Shaping a minibinder for ribosomal protein uS4

The target is the bacterial small ribosomal subunit protein uS4: MEKKSFDKKNSGNRSTSEQPSTAKRGAKKTSNYGRQLEEKQKVKDMYGMRERQFKRFFGIAIKRREGAPGENLLSLLERRLDNTLYRLKLATTRVQARQNIVHGHVLVNGQKVYSPSFLVSVNDLVALDPKVLEKKLFLENVVDKRLNMGIKVPEWLELDKKERRGRILRLPVRADIQAPIEEHLIVELYSK

The starting design is a minibinder of 64 residues: ETLEEALDRLDDRIENRIAQYLDRNDDGDDGGGDEAEEADEAYEAKMDRLRAEEDARIRARFAQ

Computed backbone of the complex, before any changes:
Amino acid sequence: MEKKSFDKKNSGNRSTSEQPSTAKRGAKKTSNYGRQLEEKQKVKDMYGMRERQFKRFFGIAIKRREGAPGENLLSLLERRLDNTLYRLKLATTRVQARQNIVHGHVLVNGQKVYSPSFLVSVNDLVALDPKVLEKKLFLENVVDKRLNMGIKVPEWLELDKKERRGRILRLPVRADIQAPIEEHLIVELYSK
Amino acid sequence: ETLEEALDRLDDRIENRIAQYLDRNDDGDDGGGDEAEEADEAYEAKMDRLRAEEDARIRARFAQ
Repeated sequence: MEKKSFDKKNSGNRSTSEQPSTAKRGAKKTSNYGRQLEEKQKVKDMYGMRERQFKRFFGIAIKRREGAPGENLLSLLERRLDNTLYRLKLATTRVQARQNIVHGHVLVNGQKVYSPSFLVSVNDLVALDPKVLEKKLFLENVVDKRLNMGIKVPEWLELDKKERRGRILRLPVRADIQAPIEEHLIVELYSK
Repeated sequence: ETLEEALDRLDDRIENRIAQYLDRNDDGDDGGGDEAEEADEAYEAKMDRLRAEEDARIRARFAQ
């Protein structure tokens, strides 16, 4: 009696489900839990994150003094260096941004940063290494095409097209993130 | 600068160090699985202890 019903520590096993979970075998039912899990996976895929780091960012988001936890989470994810490089149009995809960062082609405040998940802060200067720009970007022509096509960067960022350098003007808020994400589902998923 | 801003910056610095450590094994080497996971957890615990120490120091500074 008391060894199972009260503790709920077996939630990783089957303690959360007195009712059978029919959605995991042969029936395609979208339960509330299933919707929550899908939304988390959608966000993780969008930003290219593994579960361990995603959970750490969520932990930070619920500790913030102001703002809704789901919105704080999305702000932290938007602040990733790989995403920031993509939003600045200094990379065509987040995957390309990660490659450039990992290979040491990206500078934050004049110093190389090798972690795609580095969190940018207000007034940080993000740039591509000038030596790489002189050789590769001209030949590949990808970054210059995006800059010359008049694509605007988000309002929380400022792009100097000449120097191919970005500045963080403020931290992003939920309104800056226009993807159709129901972030409250993620908060509900982790509140169990 | 407020206390809250200083504490938020501390959290960001700690998470940046953790991210850098976790990203070091990008080549997918699962050298024993359990040992790698234990190393990650040990590093995270070390960083959480450092965060707690710095948190206390920052709070003490603002209490003066």

The site on the target is rich in positive charge. It includes Arg52, Arg56, Lys63 and Arg79 on helices and Arg50, Arg64 and Arg65 in loops, along with the nonpolar Ile60 and a loop carrying Ser115, Ser117, Phe118 and Leu119. The binder meets it with two helices joined by a loop. Each candidate is made from the best design so far, called the parent, and compared with it. All structures and effects come from computational predictions of the interface, and none is confirmed by experiment.

What does Asp23Leu do in the binder's first helix? The candidate is predicted to bind worse, and the parent stays. Asp23 hydrogen bonds to the target's Ser115 and Ser117, whereas with leucine the binder cannot be placed reliably. A hydrocarbon side chain cannot accept hydrogen bonds from serine hydroxyls, which probably accounts for the loss.

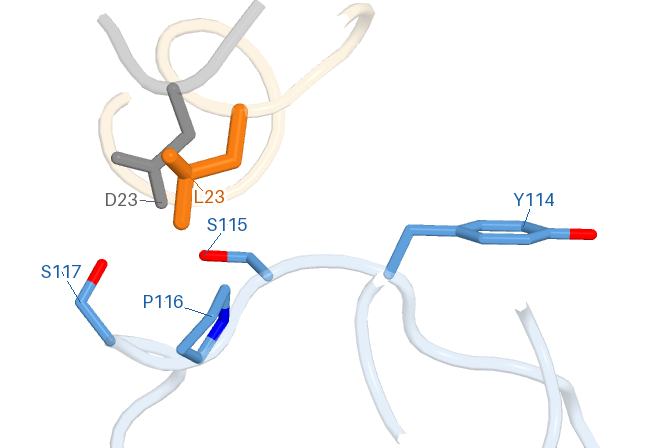
Asp23Leu is shown with the old side chain in gray, the new one in orange, and target residues Tyr114, Ser115, Pro116 and Ser117 in blue. Here and below, any dashes link polar atoms that lie close in one sampled model; the text goes by what most predictions agree on, which may be fewer bonds.

How does Asp12Ile + Asp30Glu fare? Predicted affinity increases, and this becomes the parent. On the first helix, Asp12 forms salt bridges with the target's Arg64 and Arg79; isoleucine instead rests against Arg79 and Leu119, and the binder's Asp11 gains a salt bridge to the target's Lys63. Nonpolar contact with a leucine and an arginine's carbon stem may suit this spot better than charge. Binder loop residue 30 has no lasting contact in either form, so Ile12 is the likelier cause, though it is not tested alone.

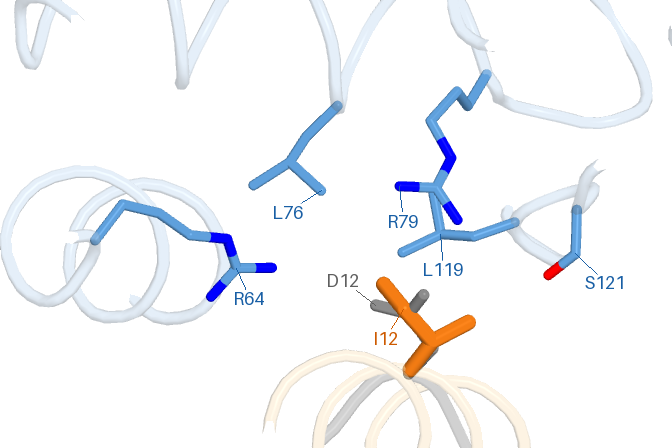
Asp12Ile is shown among target residues Arg64, Leu76, Arg79, Leu119 and Ser121.

What follows from Ile18Leu + Asp29Ser + Leu50Glu? The combination is expected to enhance affinity, and all three changes are carried forward. On the first helix, Leu18 lies against the target's Arg56, as isoleucine does. Binder positions 29, in the loop, and 50, on the second helix, have no persistent partner before or after. Elsewhere, the binder's Glu4 picks up contact with the target's Arg65, but the contacts do not reveal which change helps.

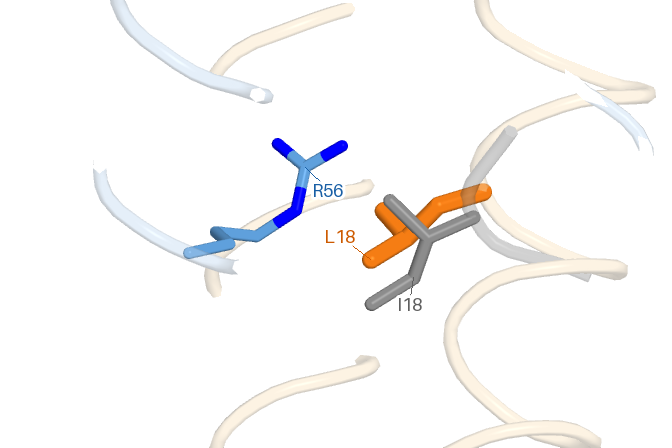
Ile18Leu is shown beside the target's Arg56.

What is the effect of Asp23Asn + Asp40Trp + Glu44Asp? Predicted affinity decreases, so the parent is kept. Its Asp23 pairs with the target's Arg50 and hydrogen bonds to Ser115 and Ser117, while Asn23 only leans on Tyr114. On the second helix, Trp40 lies against the target's Arg52, which Asp40 only grazes. Glu44 bridges to both Arg52 and Arg56, but the shorter Asp44 holds only Arg52. The lost polar contacts are a plausible cause, although the three changes cannot be separated.

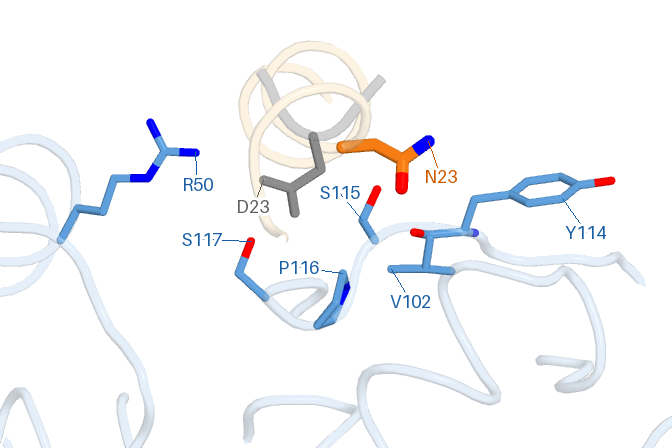
Asp23Asn is shown with target residues Arg50, Val102, Tyr114, Ser115, Pro116 and Ser117.

How does Gln20Leu + Glu44Gln + Asp55Leu compare? It is predicted to bind far worse and is set aside. In the parent, Gln20 on the first helix skims the target's Ser115, and Asp55 on the second has no regular partner. Glutamine at 44 keeps the length of glutamate but removes the charge that pairs with the target's Arg52 and Arg56. That makes it a natural suspect, but the candidate has no dependable bound structure in which to check.

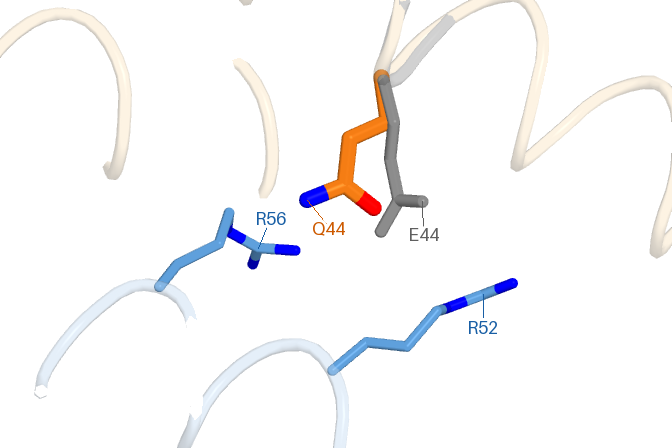
Glu44Gln is laid onto the parent's pose beside target residues Arg52 and Arg56.

What happens with Ala19Lys + Glu41Gln + Glu44Arg? These changes are expected to reduce affinity greatly, and none is kept. The parent's small Ala19, on the first helix, fits against the target's Ser117 and makes a backbone hydrogen bond to Ser115, while Glu41, on the second, brushes Arg52. The candidate finds no convincing placement. Lysine may crowd the serine loop, and arginine at 44 may repel the target's Arg52 and Arg56, with all three changes making the binder less negative against a positive site.

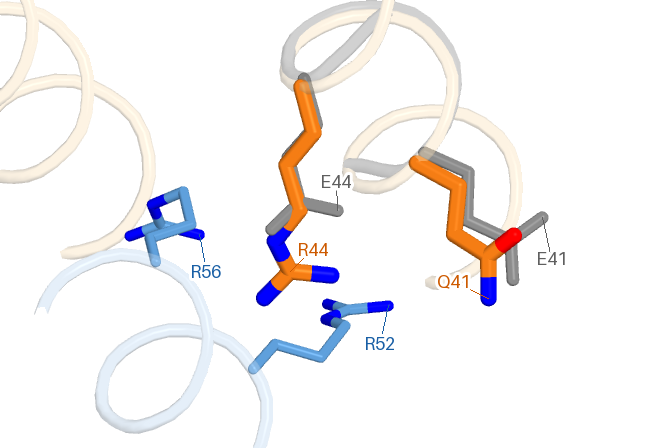
Glu44Arg and Glu41Gln are laid onto the parent's pose beside target residues Arg52 and Arg56.

What does Asp8Arg + Glu15Asp + Asn16Ala do to the first helix? Predicted affinity decreases sharply, and the parent stands. Its Asp8 pairs with the target's Arg64, and Glu15 pairs with Arg56 while lying along Ile60. Asn16 nestles against the target's Phe118 and Leu119 and hydrogen bonds to the Leu119 backbone. Reversing a charge, shortening an acid and removing an amide could each do harm, and no reliable complex emerges to tell them apart.

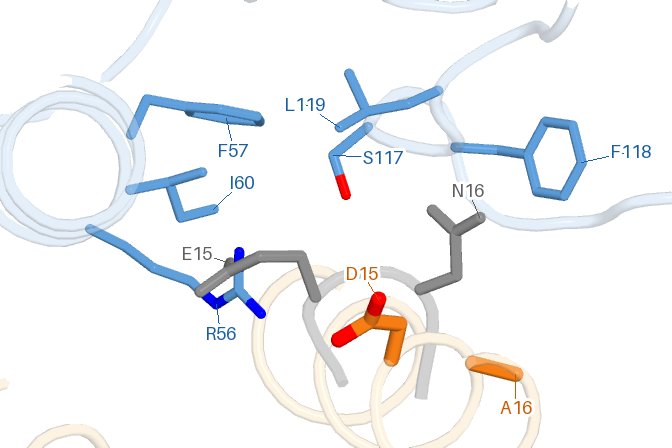
Glu15Asp and Asn16Ala are shown with target residues Arg56, Phe57, Ile60, Ser117, Phe118 and Leu119.

Where does Tyr21Phe leave the design? It is predicted to bind about as well as the parent, which is retained. Neither ring at this first-helix position engages the target consistently, so removing the hydroxyl appears to matter little.

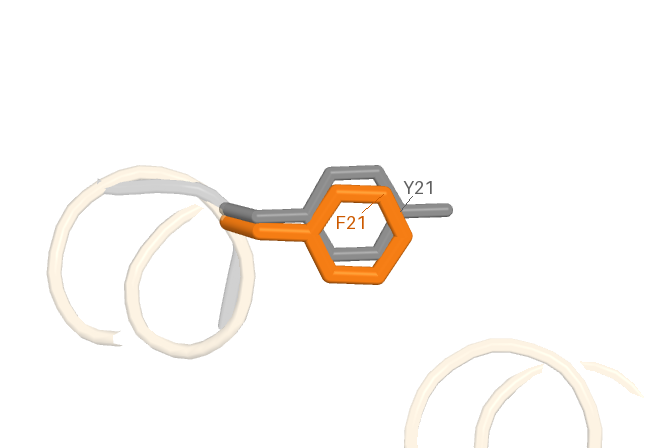
Tyr21Phe is shown with no target residue close enough to be drawn.

What comes of Glu4Asp + Asp55Leu? The pair is predicted to bind much worse and is dropped. Glu4, near the start of the first helix, rests on the target's Arg65, a contact the shorter aspartate does not hold. The binder shifts: its Asp8 loses the target's Arg64, its Asp11 trades Lys63 for Arg65, and its Glu15 stops lying against Arg56 and pairs with Arg64 and Arg79. Glutamate's reach may help keep the helix aligned, but Asp55Leu cannot be excluded, even though neither residue at 55 holds on to the target.

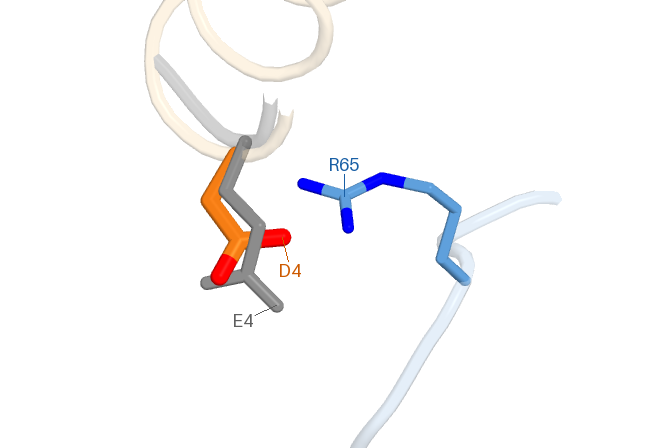
Glu4Asp is shown near the target's Arg65, with the parent laid onto the new pose.

How does Ile12Gln + Glu15Asp + Asp27Ile turn out? It is expected to reduce affinity substantially, leaving the parent in place. Gln12 replaces isoleucine's nonpolar contacts with hydrogen bonds to the target's Arg79, Ser121 and Leu119 backbone. Asp15 still touches the target's Ile60 but pairs with Arg64 instead of Arg56, and binder loop residue 27 loses a faint contact with Val102. The binder also moves, and its Glu4, Asp8 and Asp11 lose their former partners. The new hydrogen bonds apparently cannot make up for this rearrangement, whichever change drives it.

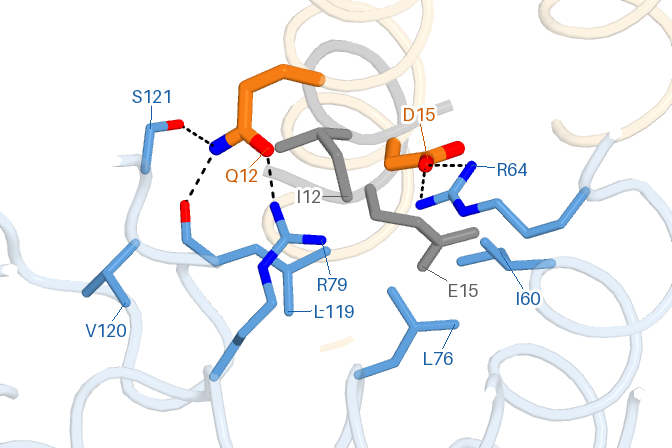
Glu15Asp and Ile12Gln are shown with target residues including Ile60, Arg64, Arg79, Leu119 and Ser121.

What does Glu41Asp do on the second helix? The candidate is predicted to bind better and becomes the parent. Glu41 only brushes the target's Arg52, whereas Asp41 forms a salt bridge with it, joining the binder's Glu37 and Glu44. The charge is the same and nothing else is changed, so the gain probably comes from geometry, with the shorter side chain placing its carboxylate where the arginine can meet it.

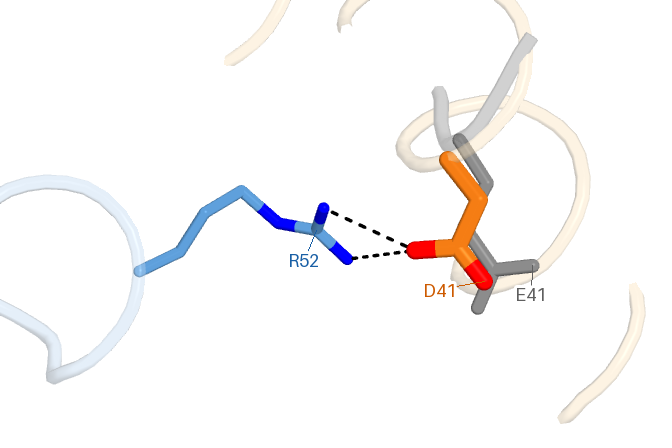
Glu41Asp is shown beside the target's Arg52.

How does the design respond to Gln20Val? Predicted affinity is essentially unchanged, and the parent keeps glutamine. Both side chains make only glancing contact with the target's Ser115, which suggests that the amide contributes little there.

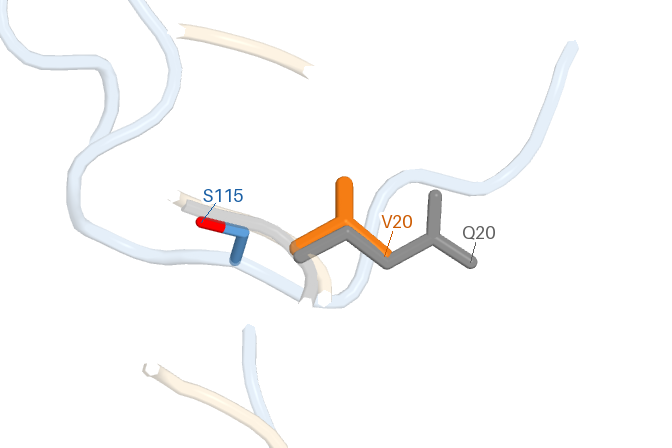
Gln20Val is shown beside the target's Ser115.

What is the result of Glu4Arg + Gln20Val + Asp40Tyr? Predicted affinity decreases steeply, and the changes are discarded. Glu4 touches the target's Arg65 and hydrogen bonds to its backbone; Arg4 instead forms a salt bridge with the target's Glu66. Val20 and Tyr40 stay at the fringes of the target's Ser115 and Arg52, respectively. The binder's Glu15 gains contact with Phe57, but its Ala19 loses the hydrogen bond to Ser115, its Asp23 the bridge to Arg50, and its Glu44 the close fit against Arg52. These losses seem to outweigh the new charge pair, though this candidate alone cannot assign them to one change.

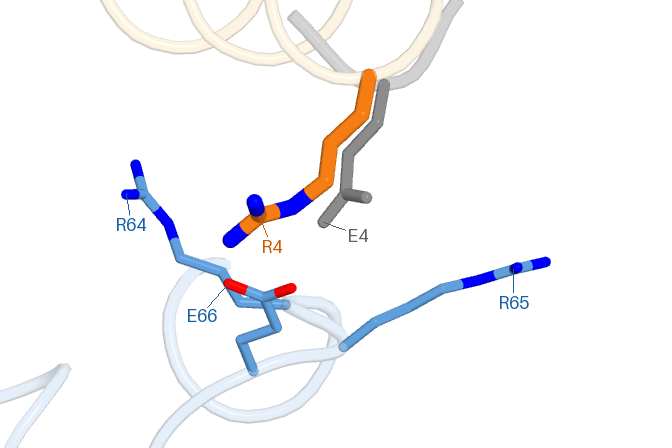
Glu4Arg is shown with target residues Arg64, Arg65 and Glu66.

What about Gln20Val + Asp40Tyr + Lys46Glu? This candidate is predicted to bind far worse, so the parent remains. Val20 hardly meets the target's Ser115, and second-helix position 46 has no stable contact with either charge. Tyr40 settles against the target's Arg52, while the binder's Leu22 and Glu44 no longer fit against that arginine and its Asp23 loses the bridge to Arg50. The ring may be competing with the other binder side chains around Arg52.

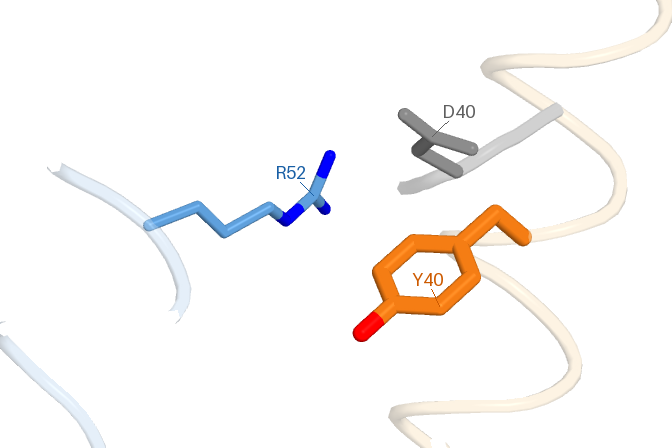
Asp40Tyr is shown beside the target's Arg52.

What does Asp40Tyr do by itself? It is expected to reduce affinity greatly and is not adopted. Where aspartate scarcely reaches the target's Arg52, tyrosine presses against it, and the binder's Glu15 gains contact with Phe57. However, the binder's Leu22 comes away from Arg52 and Gln53, and its Glu4 from Arg65. This change is therefore sufficient for a large predicted loss and could explain the previous two results. The cause may be the added bulk, the missing negative charge or both.

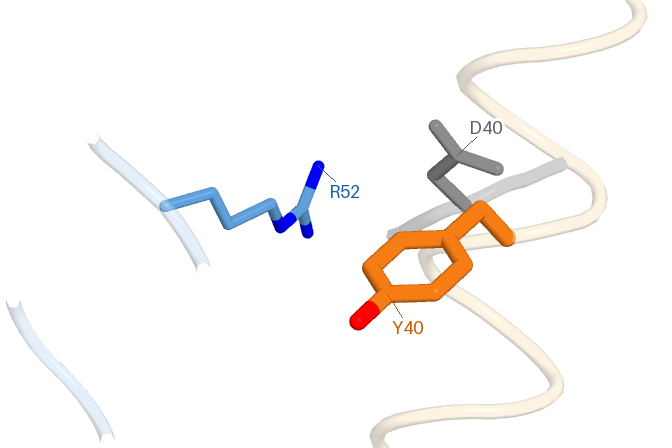
The change Asp40Tyr is drawn with the target's Arg52.

How does Gln20Val + Asp40Tyr + Glu54Gln perform? It is predicted to bind much worse than the parent, which stays. Val20 remains marginal at the target's Ser115, and neither residue at second-helix position 54 has a consistent partner. Tyr40 again lies on the target's Arg52, as the binder's Leu22 loses Arg52 and Gln53 and its Asp23 loses the bridge to Arg50. The pattern resembles that of the tyrosine alone.

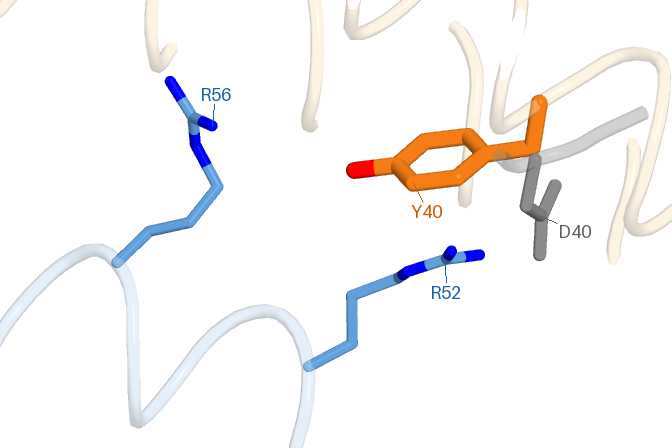
Asp40Tyr is shown with target residues Arg52 and Arg56.

What does Gly33Ser + Asp40Tyr bring? Predicted affinity decreases markedly, and neither change is kept. Binder loop residue 33 makes no sustained contact as glycine or serine. Tyr40 rests on the target's Arg52, while the binder's Leu22 parts from Arg52 and Gln53 and its Ala19 loses the hydrogen bond to Ser115. The loop change does not appear to offset the tyrosine.

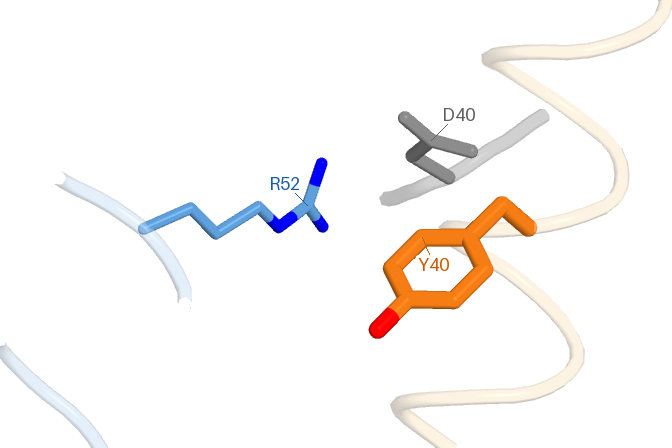
Asp40Tyr appears next to the target's Arg52.

The best design carries Asp12Ile + Ile18Leu + Asp29Ser + Asp30Glu + Glu41Asp + Leu50Glu and is predicted to bind far better than the starting design: ETLEEALDRLDIRIENRLAQYLDRNDDGSEGGGDEAEEADDAYEAKMDRERAEEDARIRARFAQ

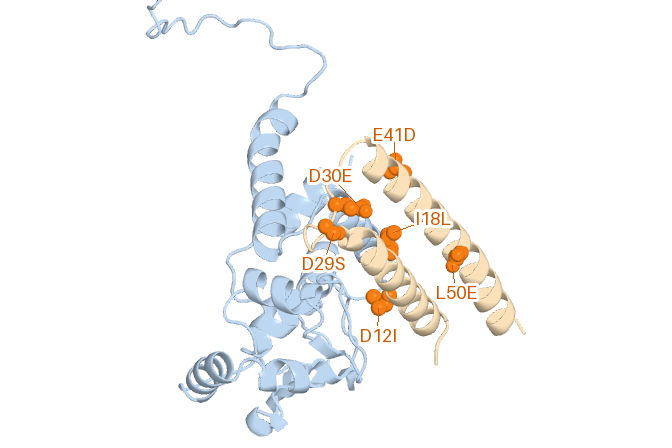
The whole final complex is shown with the target in pale blue, the binder in pale orange, and the side chains that differ from the start as orange spheres.

Against this target, the predictions favor acidic side chains of the right reach. On the binder's first helix, Glu4 meets the target's Arg65, Asp8 pairs with Arg64, Asp11 with Lys63 and Glu15 with Arg56. On the second, Glu37, Asp41 and Glu44 gather around the target's Arg52, while Glu44 and Asp48 hold Arg56. The binder's Asp23 links the target's Ser115 and Ser117 with Arg50, which Asp26 in the binder's loop also engages. Single changes support aspartate at 23 and 41; the case for the longer glutamate at 4, 15 and 44 rests on combined changes.

Between these charges, the predictions favor a close fit of uncharged binder residues: nonpolar Ile12 against the target's Arg79 and Leu119, Leu18 against Arg56, Leu22 against Arg52 and Gln53, a small Ala19 beside the serines, and the amide of Asn16 at the Leu119 backbone, although none is tested alone. They tolerate valine at binder position 20 and phenylalanine at 21 without gain. They disfavor leucine at 23, tyrosine at 40, and combinations that shorten, neutralize or reverse the acids already anchoring the interface, even when a new contact appears in exchange.